The target is a type II toxin-antitoxin system RelE/ParE family toxin from an Erysipelotrichia bacterium.

Target sequence: MNFRVYFSKYAYQQLNQLEEANRVLLLGWLKKNLEGTNAPRLLGHPLKNILFGHYKFVVGRFRLLILIEDKKLVVLKINETK

Starting minibinder sequence: MSKEKIIDVLEELIDVLGFLRPGKRREAKRILAKLIEAIEKNNLEKAEEYIEELKKIYQEEFGSLAN

This is the structural model for those sequences.
Amino acid sequence: MNFRVYFSKYAYQQLNQLEEANRVLLLGWLKKNLEGTNAPRLLGHPLKNILFGHYKFVVGRFRLLILIEDKKLVVLKINETK
Amino acid sequence: MSKEKIIDVLEELIDVLGFLRPGKRREAKRILAKLIEAIEKNNLEKAEEYIEELKKIYQEEFGSLAN
Repeated sequence: MNFRVYFSKYAYQQLNQLEEANRVLLLGWLKKNLEGTNAPRLLGHPLKNILFGHYKFVVGRFRLLILIEDKKLVVLKINETK
Repeated sequence: MSKEKIIDVLEELIDVLGFLRPGKRREAKRILAKLIEAIEKNNLEKAEEYIEELKKIYQEEFGSLAN
């Protein structure tokens, strides 16, 4: 079975606060690279210690904290770097 | 835990510090400074105490935590 992308309430609010162009680009990237994948961990940086099971993904100037468990990719936080 | 493991934990916490909300990030920064000092003084028992404090901050922010 393939993984599905979900957003936490907080991340969904962050997404809606982004400028439209950035939101469209980020959602497009998630749909192309993560939604329905059978290999969700390939593009992510695994966190090993306190945040085991969490991954950091980099999409342009955006960093995503994603919890990967079962068949879900839960976007918990979106952070924009300078 | 070993000093090497403690340092590995420190590096991870710094790497994801930006995901914390401002209030929790400020609190975490203060504790991170104390953790760094404990590591420099080779006080590993104190360093582990600070890691436990940081774990609570990150856990509250993100729900689940890795051990």

All structures and binding changes here come from a model's predictions for each variant, not from measurements.

## Design 1

Problem: Do E12D, E61R and A66V together strengthen binding to the target?

Solution: No, predicted binding gets far weaker. In the starting binder, Glu12 on helix 1 hydrogen-bonds to the backbone of target Lys48, Asn49 and Ile50. On helix 3, Glu61 forms a salt bridge with target Lys77, and Ala66 makes no lasting contact. The variant cannot be placed reliably, and no single mutation can be blamed.

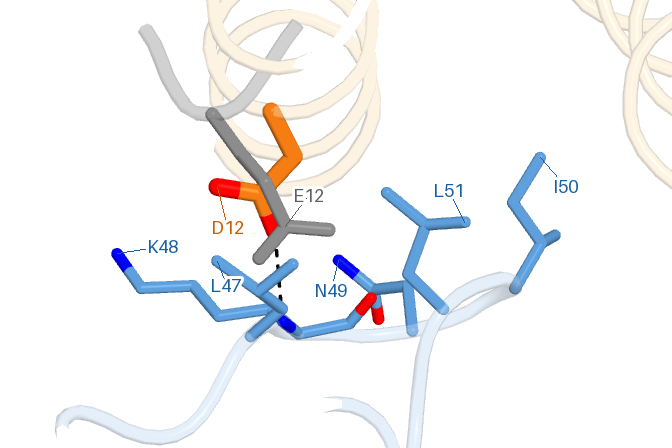
E12D, with the old side chain in gray, the new one in orange and target residues Leu47 to Leu51 in blue. Each close-up shows one of several predicted models, with close polar atoms joined by dashes; a bond that most other predictions lack is treated as absent in the text.

## Design 2

Problem: Should I prioritize E12Y when choosing which binders to make?

Solution: No, deprioritize it; predicted binding falls sharply. The model finds no convincing complex. A bulky tyrosine probably cannot reproduce the hydrogen bonds between glutamate and the target loop's backbone.

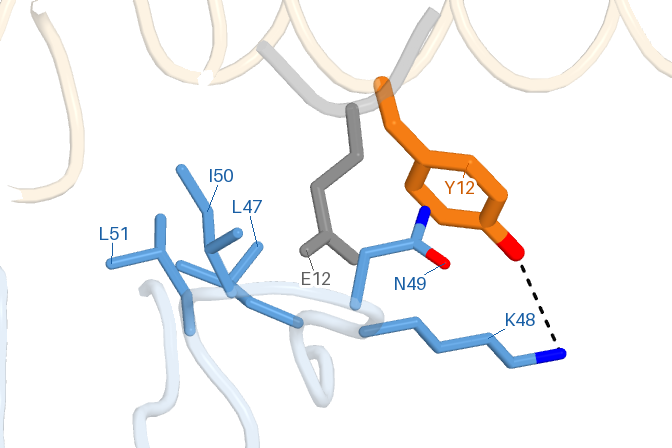
E12Y beside the target loop from Leu47 to Leu51.

## Design 3

Problem: Is binding preserved, improved or reduced following L65Y?

Solution: Improved, in the prediction. Binder Leu65 on helix 3 has no consistent target contact, whereas tyrosine rests against target Val74 and Leu76. Its larger ring seems to reach hydrophobic surface that leucine misses. This design becomes the current lead.

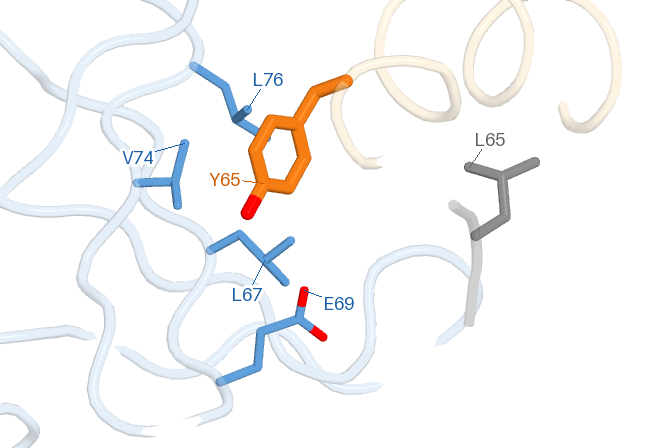
L65Y near target Val74 and Leu76, with the old binder laid onto the new pose.

## Design 4

Problem: Would the E12L variant bind better or worse than the current lead?

Solution: Worse, as modelled. Leucine still touches target Leu47, but its side chain cannot hydrogen-bond to the loop. Binder Lys5, Asp8 and Val9 also lose contact with target Asn49, suggesting that Glu12 holds this region together.

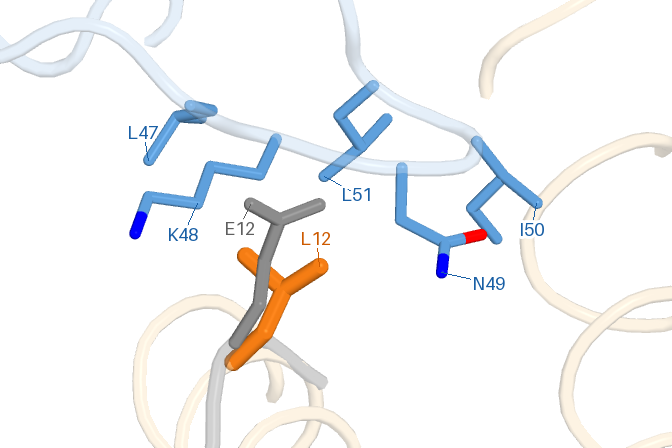
E12L beside target Leu47, Lys48 and Asn49.

## Design 5

Problem: Does E12Q make this a better binder?

Solution: No, it is predicted to be a far worse one, with no dependable binding pose. Glutamine has glutamate's length but lacks its charge, so the loop backbone probably prefers a carboxylate. The contacts do not explain why glutamine fares worse than leucine.

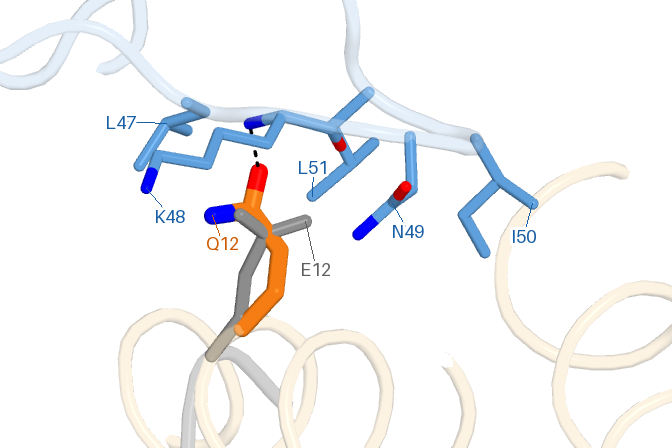
E12Q beside target residues Leu47 to Leu51.

## Design 6

Problem: Do V9I, G18I and F62A together strengthen binding?

Solution: Yes, they strengthen predicted binding. Binder Ile9 keeps valine's contact with target Asn49, and Ile18 lies against target Arg63 and Asn79, which glycine only grazes. Ala62 gives up phenylalanine's packing against target Leu51, Leu65 and Lys77.

New hydrogen bonds link binder Glu12, Gln59 and the Tyr65 backbone to target Asn49, the Ile50 backbone and Ser8, respectively, while binder Asp15 loses target Arg63. Less bulk at position 62 may let helix 3 settle, but the credit cannot be divided. All three mutations join the current lead.

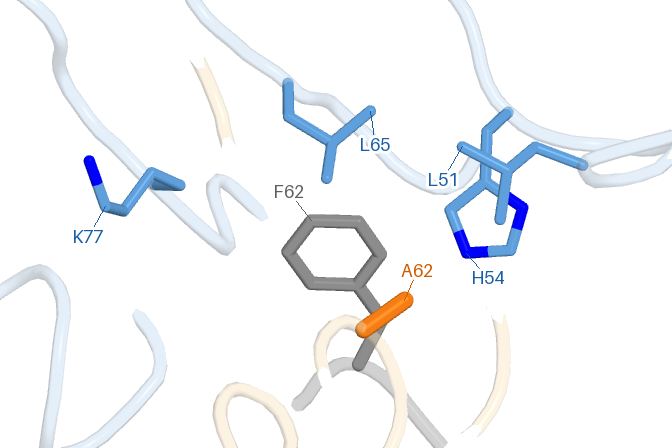
F62A among target Leu51, His54, Leu65 and Lys77.

## Design 7

Problem: Should I prioritize the variant with D8H and D15V?

Solution: No; expected binding drops steeply, and no reliable pose emerges. Binder Asp8 only brushes target Lys48 and Asn49, while Asp15 forms a salt bridge with target Lys56. Losing that bridge is a plausible cause, though neither mutation is tested alone.

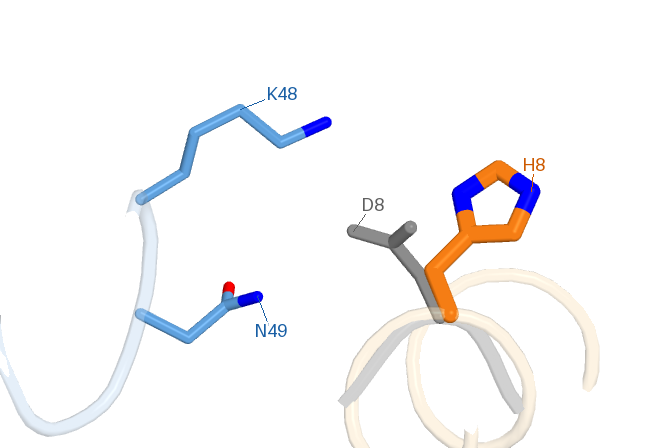
D8H near target Lys48 and Asn49, with the variant laid onto the earlier pose.

## Design 8

Problem: Is binding preserved, improved or reduced following E12Y and Y65I?

Solution: Greatly reduced, according to the model, which cannot settle on a complex. The mutations remove both Glu12's grip on the loop and binder Tyr65, which in the current lead lies against target Tyr10, Leu76 and Lys77. Given Design 2, E12Y alone could account for this.

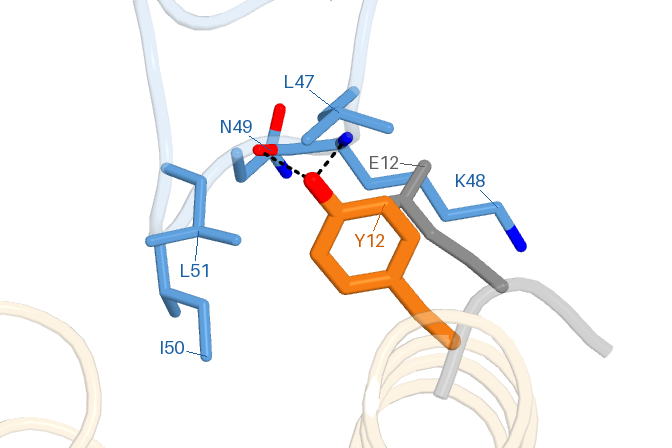
E12Y next to target residues Leu47 to Leu51.

## Design 9

Problem: Would the Y58F variant bind better or worse than the current lead?

Solution: Far worse, by prediction. Either ring on helix 3 contacts target Ile50, but the hydrogen bonds from binder Gln59 and Tyr65 to target Ile50 and Ser8 disappear. The tyrosine hydroxyl may help position the helix, although it shows no hydrogen bond to the target itself.

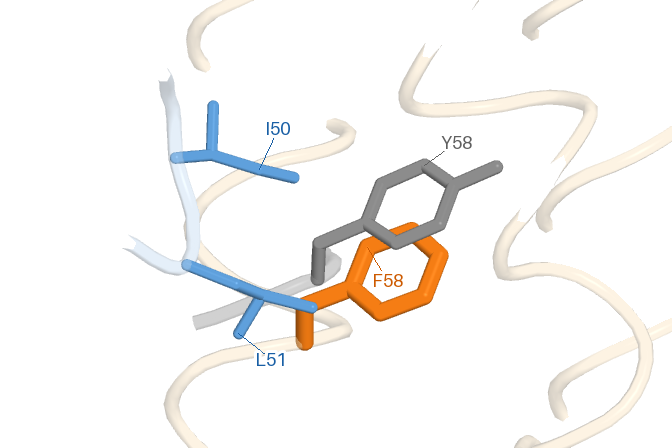
Y58F beside target Ile50 and Leu51.

## Design 10

Problem: Does L13F make this a better binder?

Solution: No, the model rates it much worse. Position 13 on helix 1 still touches target Ile50. Despite gains elsewhere, binder Gln59 and Tyr65 lose their hydrogen bonds, and Tyr65 leaves target Tyr10. The larger side chain may nudge helix 3 out of place.

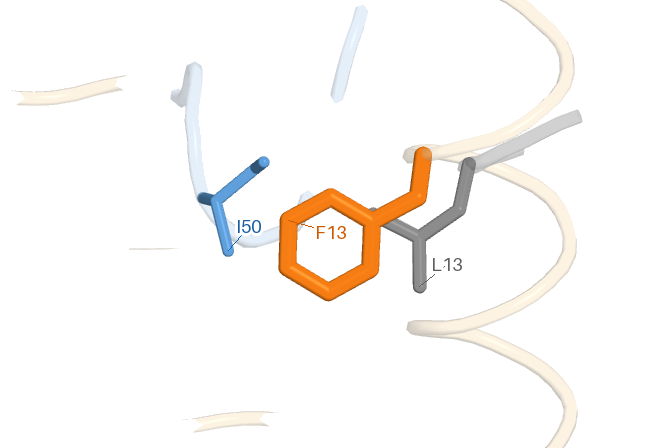
L13F beside target Ile50.

## Design 11

Problem: Do K5E, Y65V and N67Q together strengthen binding?

Solution: No, computed binding gets much weaker. None of the new residues engages the target steadily. Binder Lys5's hydrogen bond to target Asn49 is gone, as are Tyr65's contacts with target Ser8, Tyr10, Leu76 and Lys77. Binder Asn67 has little contact to lose, so the other two mutations are likelier causes.

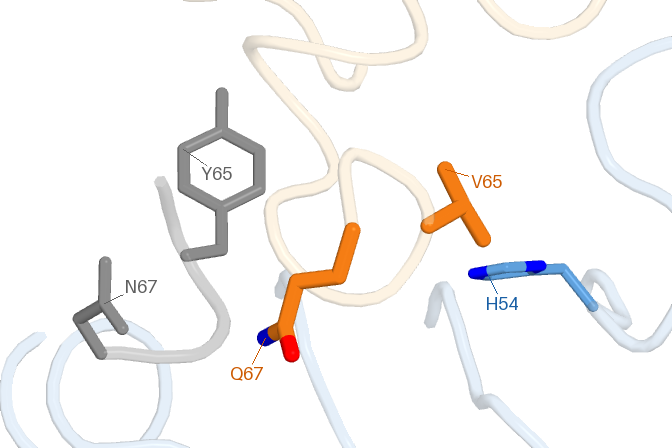
Y65V and N67Q with target His54, the old binder laid onto the new pose.

## Design 12

Problem: Should I prioritize F19L?

Solution: No, deprioritize it; predicted binding falls greatly, and the pose becomes uncertain. Binder Phe19 on helix 1 nestles against the target's strands, touching Lys56, Arg63, Leu64, Leu65, Lys77 and Asn79. Lysine and arginine have long nonpolar stems that can cradle a ring, and leucine probably fills this site poorly.

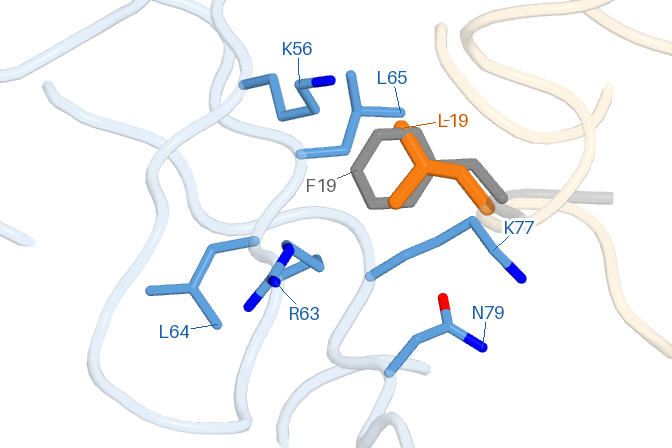
F19L among target Lys56, Arg63, Leu64, Leu65, Lys77 and Asn79.

## Design 13

Problem: Is binding preserved, improved or reduced following I18G, A62F and N67Q?

Solution: Reduced, as predicted. Binder Gly18 surrenders the packing against target Arg63 and Asn79, Phe62 regains target Leu51, Leu65 and Lys77, and Gln67 makes no stable contact. Binder Gln59 also loses its hydrogen bond. Reversing two mutations from Design 6 suggests that at least one of them matters.

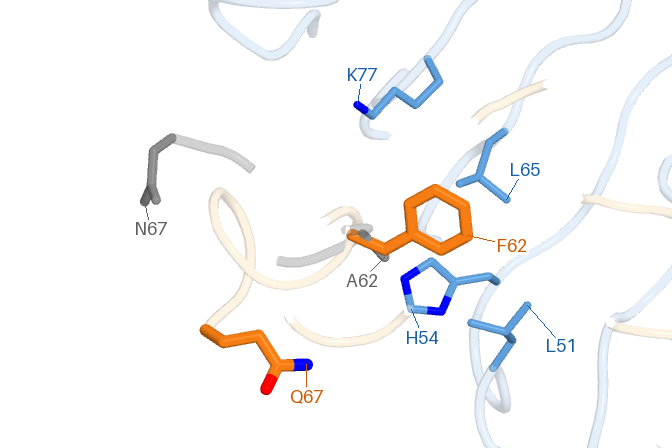
A62F and N67Q with target Leu51, His54, Leu65 and Lys77.

## Design 14

Problem: Would the F19A variant bind better or worse than the current lead?

Solution: Much worse, in the model, with no trustworthy pose. A methyl group presumably leaves most of Phe19's site on the target strands empty, consistent with the leucine result.

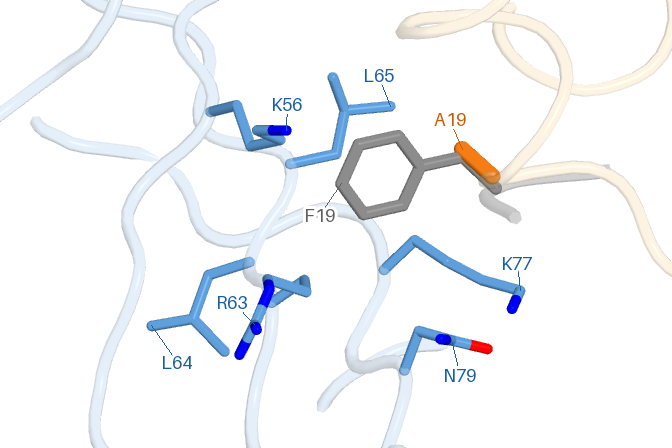
F19A near target Lys56, Arg63, Leu65 and Lys77, with the variant laid onto the earlier pose.

## Design 15

Problem: Do D8N and A62V make this a better binder?

Solution: Yes, a far better one by prediction. Binder Val62 fits against target Leu51, His54 and Leu65, where alanine makes only glancing contact. Binder position 8 stays peripheral, so valine is the likelier contributor, though it is not isolated. This design becomes the current lead.

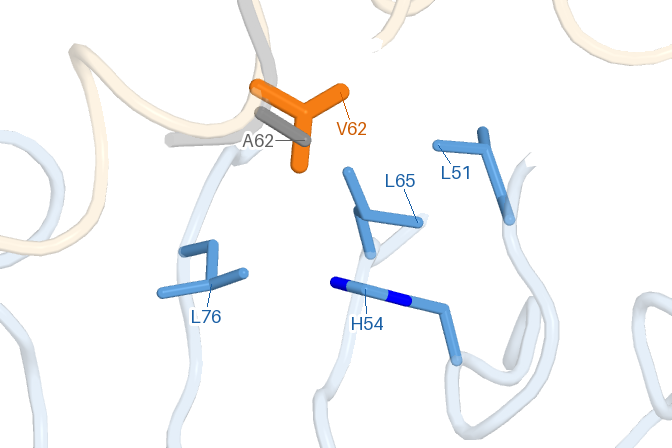
A62V among target Leu51, His54, Leu65 and Leu76.

## Design 16

Problem: Does V62F strengthen binding?

Solution: No, predicted binding gets far weaker. Phenylalanine keeps target Leu51 and Leu65 and trades His54 for Lys77. Binder Gln59 and Tyr65 lose their hydrogen bonds, and Tyr65 parts from target Tyr10. The ring appears too large for helix 3 to seat closely.

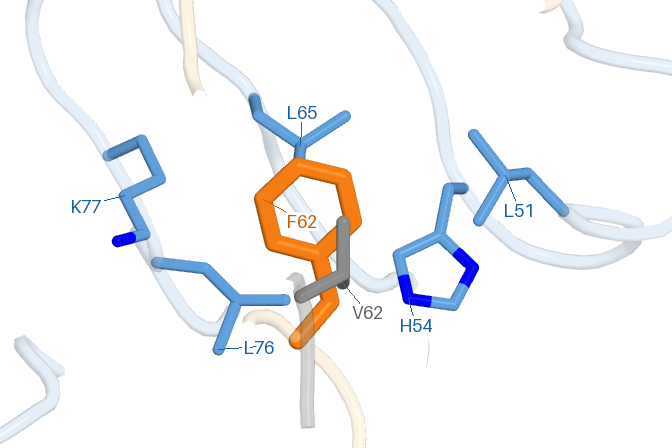
V62F among target Leu51, His54, Leu65, Leu76 and Lys77.

## What the predictions favor

Design 15 is the best overall and is predicted to bind far better than the start. It carries D8N, V9I, G18I, F62V and L65Y.

Final sequence: MSKEKIINILEELIDVLIFLRPGKRREAKRILAKLIEAIEKNNLEKAEEYIEELKKIYQEEVGSYAN

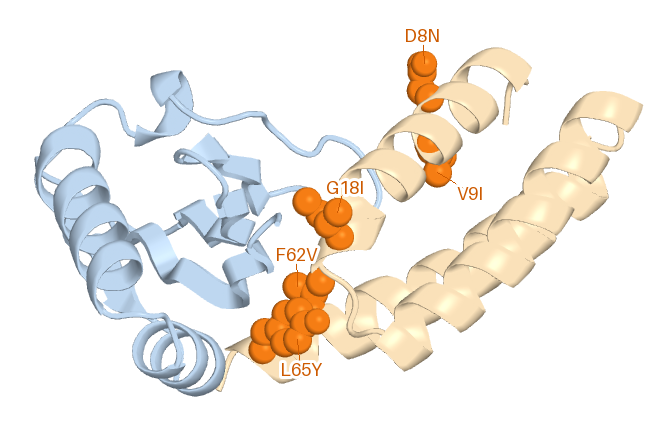
The final complex, with the target pale blue, the binder pale orange and side chains that differ from the start as orange spheres.

On binder helix 1, the predictions favor glutamate at 12 to hydrogen-bond with the target's Lys48–Asn49 backbone, and phenylalanine at 19 to cover its strands. Asp15, paired with target Lys56, and Ile18, against target Arg63 and Asn79, look useful, although both are tested only in combinations.

On binder helix 3, they favor a compact hydrophobic valine at 62 and a tyrosine at 65 that reaches target Tyr10 and Leu76. Binder Leu13, Tyr58 and Gln59 gather around target Ile50.

They argue against replacing binder Glu12, even with a close relative, shrinking Phe19, or placing phenylalanine at 13, 58 or 62. Each of those phenylalanines keeps local contact but costs helix 3 its hydrogen bonds to target Ile50 and Ser8.